The target is a murein L,D-transpeptidase catalytic domain family protein from Gammaproteobacteria.

Target sequence: MIDYGKPSSQKRFWVIDAAKRKVLFASYVSHGKNSGALYARNFSNVVNSHQTSIGIFRAAETYYGKHGYSLRLDGLSKGINDNARRRAIVIHGATYAHPSVIAKTGQLGRSWGCPALPSYLSKKVINTIKNGTYIYAFA

Starting minibinder sequence: QSIIERAMEDYRRLKRELSDPLDEAARNGELSDRAMRLIDRMRELMHNPFFAALYNAGFGAFKNDEDFLAFMRAGARAQ

Here is the predicted structure of the unmutated complex.
Amino acid sequence: MIDYGKPSSQKRFWVIDAAKRKVLFASYVSHGKNSGALYARNFSNVVNSHQTSIGIFRAAETYYGKHGYSLRLDGLSKGINDNARRRAIVIHGATYAHPSVIAKTGQLGRSWGCPALPSYLSKKVINTIKNGTYIYAFA
Amino acid sequence: QSIIERAMEDYRRLKRELSDPLDEAARNGELSDRAMRLIDRMRELMHNPFFAALYNAGFGAFKNDEDFLAFMRAGARAQ
Repeated sequence: MIDYGKPSSQKRFWVIDAAKRKVLFASYVSHGKNSGALYARNFSNVVNSHQTSIGIFRAAETYYGKHGYSLRLDGLSKGINDNARRRAIVIHGATYAHPSVIAKTGQLGRSWGCPALPSYLSKKVINTIKNGTYIYAFA
Repeated sequence: QSIIERAMEDYRRLKRELSDPLDEAARNGELSDRAMRLIDRMRELMHNPFFAALYNAGFGAFKNDEDFLAFMRAGARAQ
């Protein structure tokens, strides 16, 4: 689950094992630079908007790209995020998503629309949720 | 109060109620019964075929309740 309604300076990304009632990961996550600064306020499904989308995603396959180890997302919320694959929206690691950035600037670093995680956590998260886990992003 | 305003109030209330239980669960590593119920409510809402209409209503996409209901009916048929 991702709560984009929270400021980027707070943990707002959760991986949950519902059967065991456990939180496997709780983390910061970046939003798109054109969605807002501290808060994501504007969302888009438009190619090249540099904005985050909300809605339901399904975690699909992994690959190595310009951001390193990355997880492709399929958007399942028609009209809201269903361009996600075309937009190359992926979960990936980034140093601008590290909590230390918050200490320096008052906010987390921003992406072009991808949910970026701290680089020390991203591989573990991706390997846990890849190949079919549902992602609920709300704002 | 319009149908759109009521739907948005319900959605905003659910988001507000979910915030503290999720923060508590992150600190504890475990989900309370309340956190589990609220998560299930949010999943149910987001799986509703009219979620796109609720999202767009929050950004002022409809001029009146009639346009919102027409959009909702079209979305239901598209499934």

All structures here are predicted, and each outcome comes from comparing computed interfaces rather than from measurement.

Trial 1 makes G29M/S32E in the binder, and predicted binding comes out far weaker than for the parent, the best design so far. Both positions lie in the loop after helix 1, where G29 makes a backbone hydrogen bond with target V23 and S32 has no stable partner. The variant cannot be placed reliably on the target, so contacts cannot tell us which mutation does the damage. The starting design remains the parent.

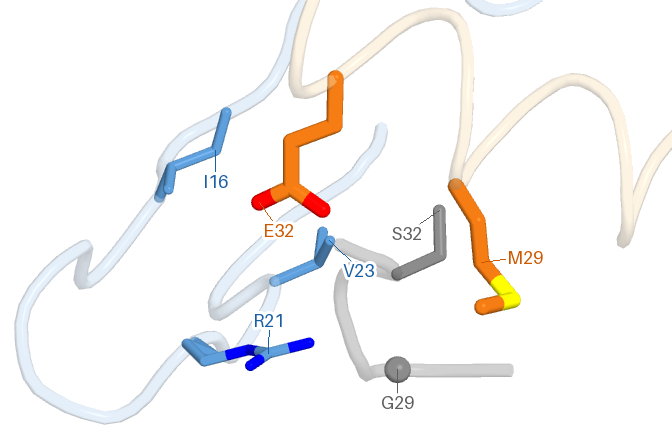
G29M/S32E laid onto the parent's pose, with old side chains gray, new ones orange, and target I16, R21 and V23 blue. Each close-up shows one of several predicted models, with close polar atoms joined by dashes; some don't hold up in repeat predictions, and the text doesn't count them.

In trial 2, L22D/A52G produces predicted binding equivalent to the parent's. On helix 1, aspartate gives up the leucine's packing against target W14, and on helix 3, glycine only grazes target I80. Elsewhere, binder D23 loses its salt bridge to target K6 while binder K15 gains one to target D3. Gains may offset losses here, and the mutations are not kept.

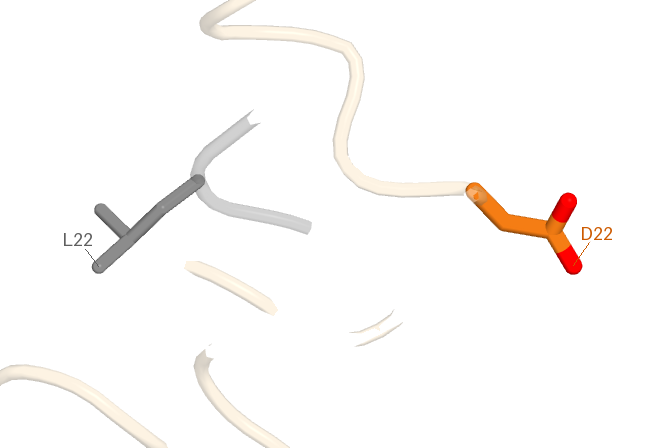
L22D, with the old binder laid onto the new pose and no target residue near enough to draw.

For trial 3, the model suggests that K15R/R43M leaves affinity where it was. Arginine on helix 1 does what lysine did, lying against target F138 and A139 and hydrogen bonding to the latter's backbone. Methionine on helix 2 takes over the packing on target Y136. With those contacts simply reproduced, the parent stands.

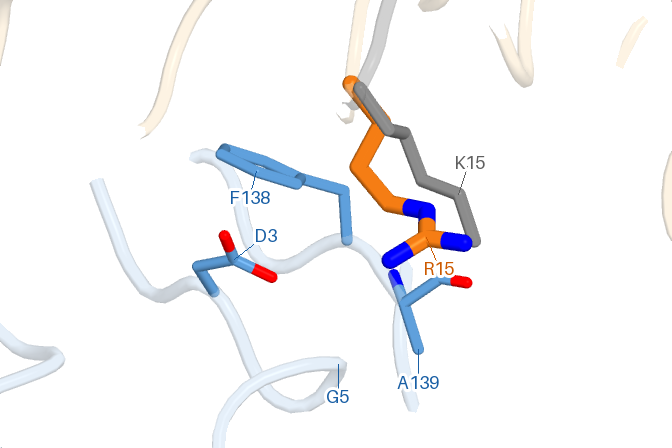
K15R beside target D3, G5, F138 and A139.

Once R43M/A78L is introduced in trial 4, the binder is expected to hold the target as before. Binder position 78, on helix 4, makes no lasting contact with either side chain. M43 again rests on target Y136, which suggests that the ring uses the arginine's aliphatic stem and has little need of its charge. Neither mutation is carried forward.

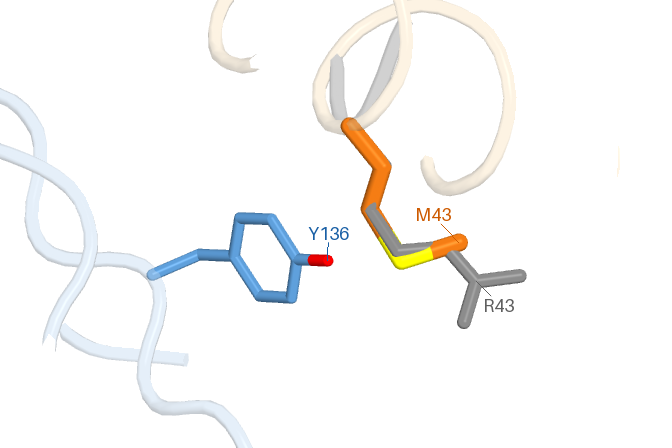
R43M beside target Y136.

In trial 5, the modeling suggests that K15L/L18W/H47L loosens binding. In the parent, K15 and L18 on helix 1 both lie against target F138, while H47 on helix 2 hydrogen bonds to target Y136. The leucines remove side-chain hydrogen bonding and the tryptophan adds considerable bulk. Any of these could matter, but the variant has no dependable pose to inspect, and it is dropped.

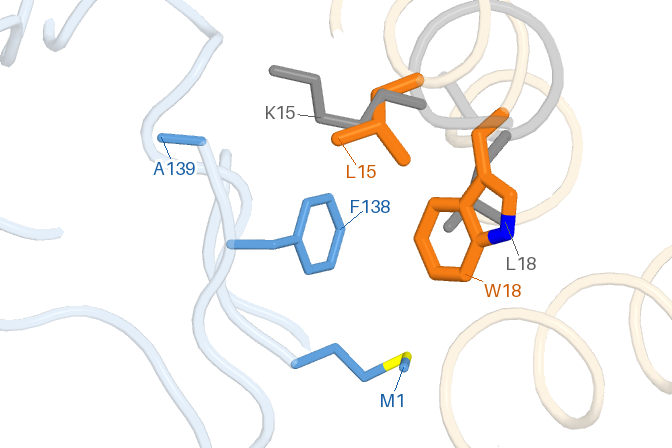
K15L and L18W with target M1, F138 and A139.

With L22F alone, in trial 6, computed binding comes out weaker than for the parent. Leucine touches target W14, and phenylalanine reaches target M1 and I16 as well. However, binder G29 loses its backbone bond to target V23, and binder F51 and A52 come off target I80. The rigid ring probably gains its local packing by shifting how the rest of the binder sits, and leucine stays.

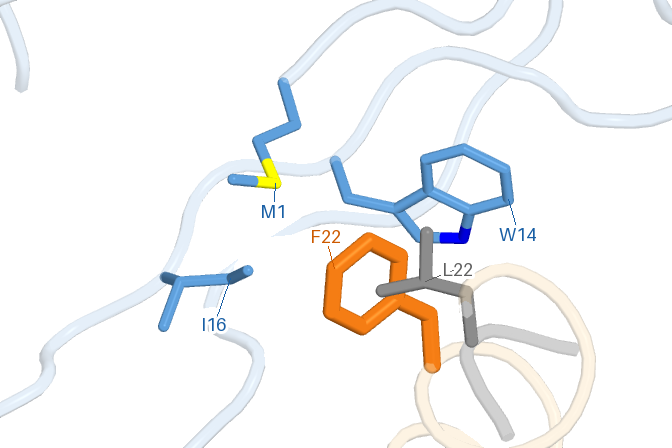
L22F among target M1, W14 and I16.

In trial 7, F59K produces much tighter predicted binding than the parent. The phenylalanine on helix 3 merely brushes target R41 and F43, whereas lysine hydrogen bonds to the backbone of target F43. A loop with an available carbonyl plausibly suits a long, flexible donor better than a ring with little to pack against. Binder A52 loses its contact with target I80, but the net gain belongs to this single mutation, and the variant becomes the parent.

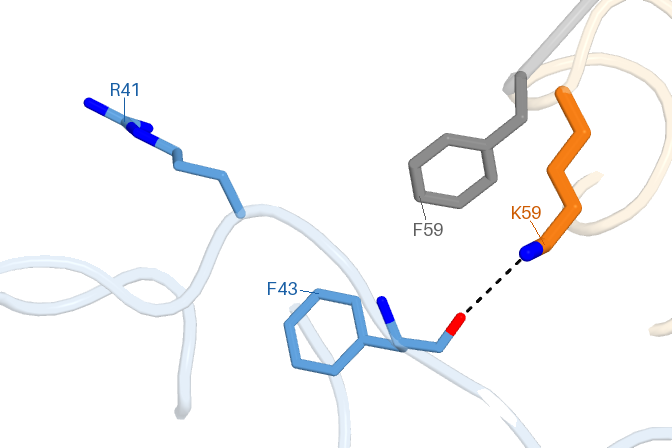
F59K with target R41 and F43.

For trial 8, the model suggests that K15R/P21A leaves affinity higher than before. R15 keeps the packing on target F138 and A139, gives up the hydrogen bond to the latter, and now lies along target D3 and G5, forming a salt bridge with the aspartate. Binder S19 switches its hydrogen bond from target K6 to D3, while binder G29 and E30 lose their links to target V23 and K22.

Binder position 21 makes no regular contact, but replacing a proline may let helix 1 settle differently. Since K15R was part of a neutral pair in trial 3, on an earlier parent, the credit cannot go to arginine alone. Both mutations are carried forward.

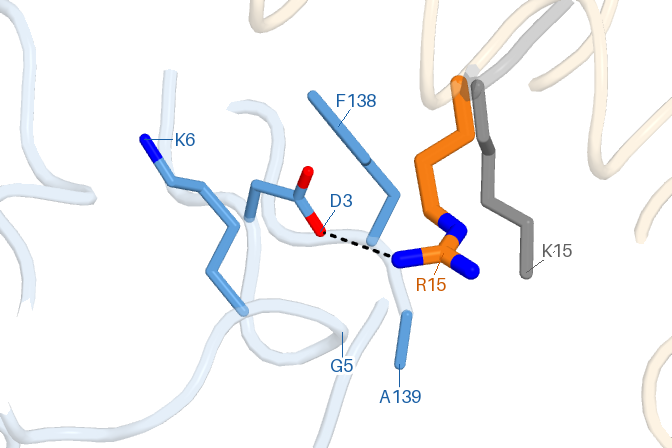
K15R with target D3, G5, K6, F138 and A139.

Once R12Q/N48S/A76R is in place in trial 9, the binder is predicted to grip the target more tightly. R12 on helix 1 had no consistent partner, but glutamine hydrogen bonds to the backbone of target A139, and binder S19 gains packing on target W14. Binder positions 48, in a loop, and 76, on helix 4, stay out of contact. The glutamine is the likeliest contributor, though it is not tested alone, and all three enter the parent.

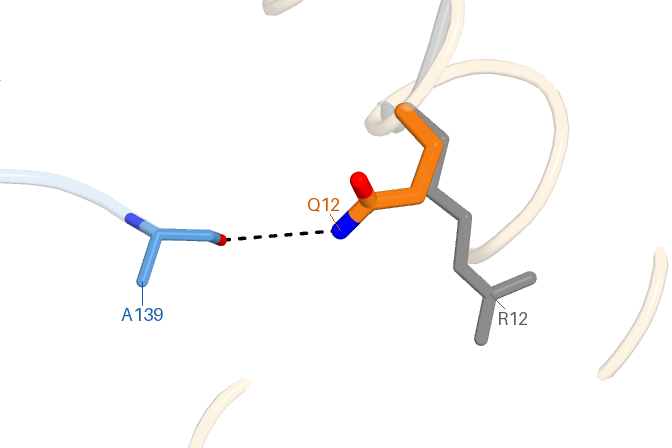
R12Q beside target A139.

The modeled complex in trial 10 suggests that L22I/D23V/G29A does not change binding. Isoleucine stays on target W14 and trades target M1 for I16. Valine also packs on that tryptophan, but cannot make the aspartate's hydrogen bond to it or the salt bridge to target K6. In the loop, alanine skims target R21 and K22 as glycine did. Nonpolar packing may compensate for the lost polar contacts, and the parent is retained.

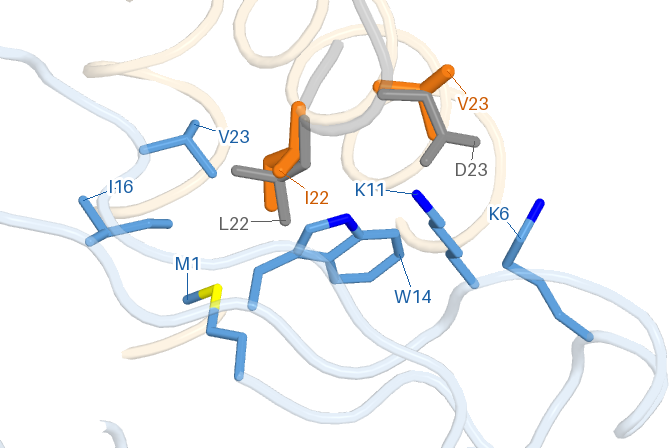
L22I and D23V with target M1, K6, K11, W14, I16 and V23.

With S19D/E30D/H47Y in trial 11, predicted binding comes out about equal to the parent's. Binder D19 gains a salt bridge to target K6, but puts a negative charge beside target D3, where serine offered a hydrogen bond. In the binder's loop, D30 pairs with target K22, and on helix 2, Y47 reproduces the histidine's contacts with target I56 and Y136. The new attractions and the repulsion may cancel, and nothing is kept.

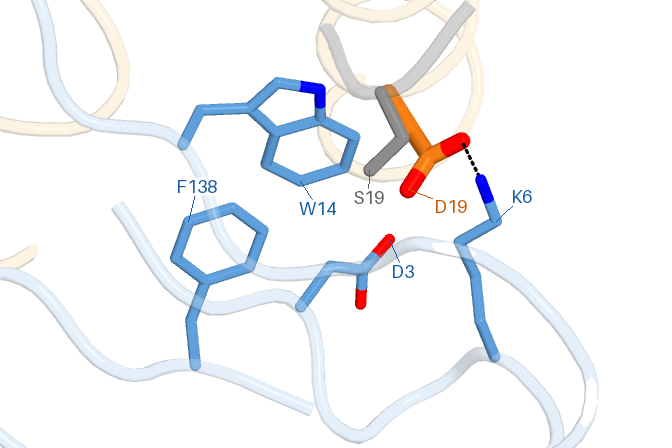
S19D with target D3, K6, W14 and F138.

In trial 12, F50E gives computed binding equivalent to the parent's. Replacing a ring with a carboxylate is chemically drastic, but neither side chain engages the target from this position on helix 3, which probably explains the indifference. The parent keeps F50.

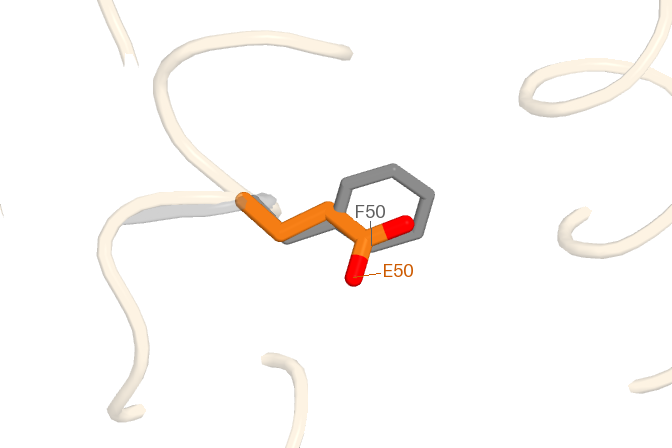
F50E, with no target residue close enough to show.

For trial 13, the model suggests that L18M/Y55A leaves affinity lower than before. Methionine preserves the leucine's contact with target F138 and adds target M1. On helix 3, tyrosine had covered target I54 and I80, and alanine hardly reaches the first of them. Uncovering this hydrophobic patch seems the likelier cause, although the two mutations are not separated. Both are discarded.

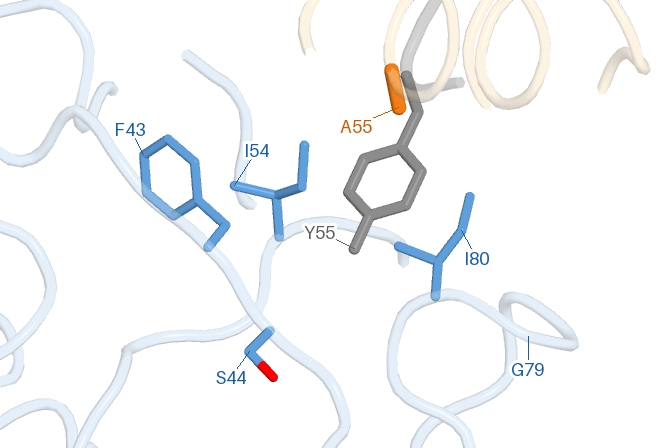
Y55A with target F43, S44, I54, G79 and I80.

Once Q1M/R43Q/E66S is made in trial 14, the binder is expected to bind as before. Its N-terminal residue and position 66 on helix 4 have no settled contacts in either form. Q43 packs against target M1 and Y136 just as arginine does, again suggesting that this contact needs no positive charge. The parent is unchanged.

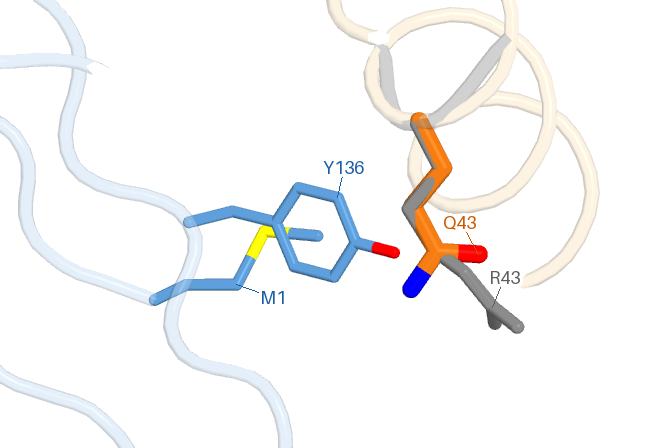
R43Q beside target M1 and Y136.

The modeled complex in trial 15 suggests that I39M/R43E/H47R, all on helix 2, does not alter binding. Methionine replaces isoleucine against target M1 and I16, and glutamate keeps the packing on target M1 and Y136 despite the reversed charge. Binder R47 loses the histidine's hydrogen bond and only brushes target I56 and Y136. The contacts do not explain why that loss is tolerated, and the parent stays.

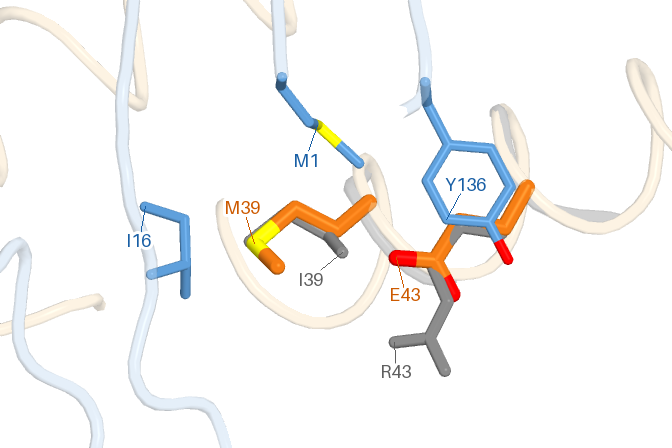
I39M and R43E with target M1, I16 and Y136.

With Y11W/Y55E in trial 16, predicted binding comes out level with the parent's. On helix 1, tryptophan keeps the tyrosine's hydrogen bond to the backbone of target A139 and moves its packing to target F138. Binder E55 lets go of target I54 but still lies on I80. Set beside the alanine of trial 13, this hints that reaching target I80 matters more than being aromatic, though each comes with a second mutation. The pair is not kept.

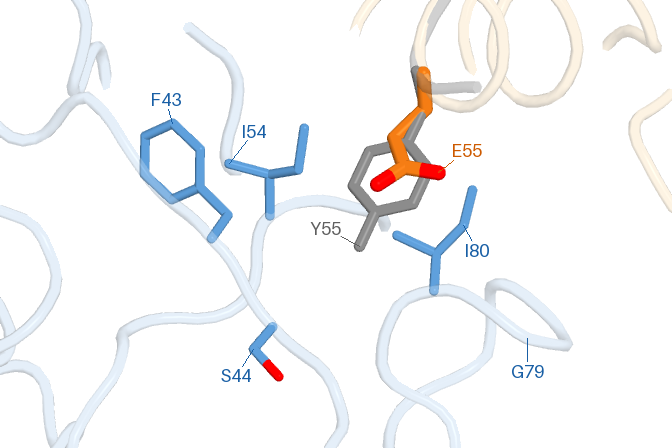
Y55E with target F43, S44, I54, G79 and I80.

In trial 17, I3V/A26S/H47R produces modeled binding much like the parent's. Binder position 3 stays clear of the target. Further along helix 1, serine exchanges the alanine's packing on target V23 for a hydrogen bond to target W14, while binder S19 and D23 lose their contacts with that ring. Binder R47 hydrogen bonds to target Y136 but lacks the histidine's packing. These exchanges bring no net gain, so the parent remains.

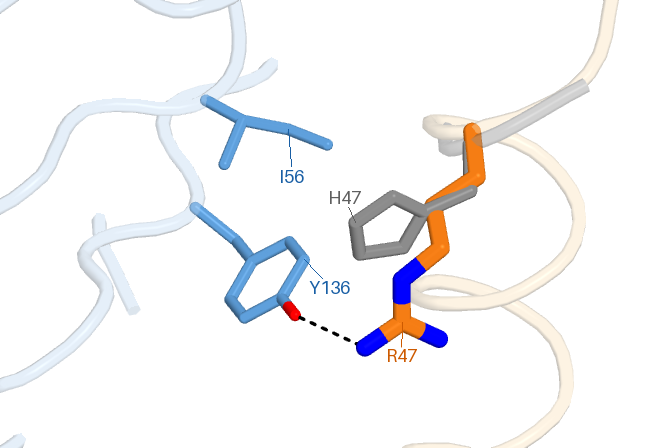
H47R beside target I56 and Y136.

For trial 18, the model suggests that A26S/H47R/N56E leaves affinity about where it was. This time binder S26 only skims target W14, V23 and A26, and binder R47 grazes target I56 with no bond to Y136. Position 56 on the binder's helix 3 has no persistent contact before or after. H47R variants thus fare alike with or without the hydrogen bond, which argues that it contributes little. These mutations are also set aside.

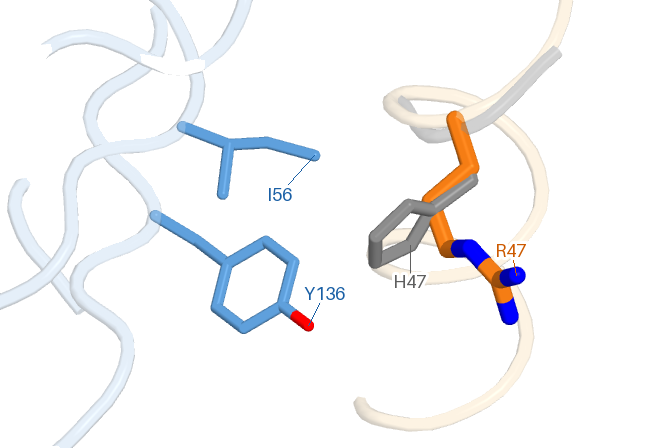
H47R with target I56 and Y136.

The best design overall is the one from trial 9, which carries R12Q/K15R/P21A/N48S/F59K/A76R and is predicted to bind far better than the start.

Final sequence: QSIIERAMEDYQRLRRELSDALDEAARNGELSDRAMRLIDRMRELMHSPFFAALYNAGKGAFKNDEDFLAFMRAGRRAQ

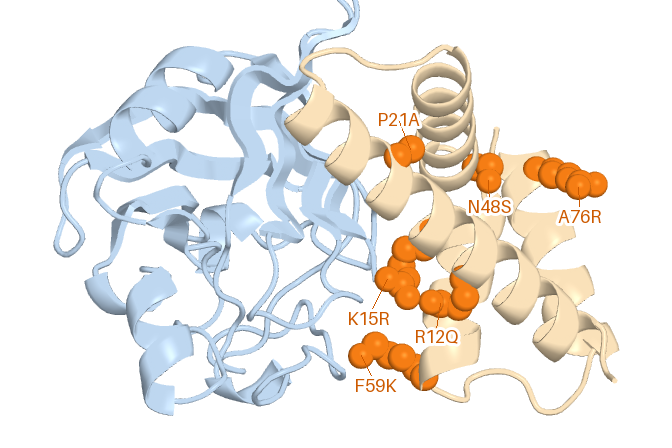
The whole final complex, with the target pale blue, the binder pale orange, and side chains that differ from the start as orange spheres.

The predictions favor a binder that covers this target's hydrophobic surface and adds polar contacts around it. Binder L18, M42 and M46 lie against target F138, binder L22 and I39 between them cover target M1, W14 and I16, and binder F51 and Y55 cover target I54 and I80. Binder L31, S32, D33 and M36 hold target R21 through packing, backbone hydrogen bonds and a salt bridge. Several of these positions are never varied, so their roles rest on the modeled structure alone.

The clearest predicted preference is for lysine at binder position 59, donating a hydrogen bond to the backbone of target F43. On helix 1, the favored combinations have glutamine at 12 for the backbone of target A139, arginine at 15 for target D3, and alanine in place of proline at 21. Binder position 43 accepts long side chains of either charge or none, 47 tolerates tyrosine or arginine, and 55 appears to need enough length to reach target I80. The predictions argue against phenylalanine at binder position 22 and, as combinations, against L18M/Y55A, K15L/L18W/H47L and especially G29M/S32E.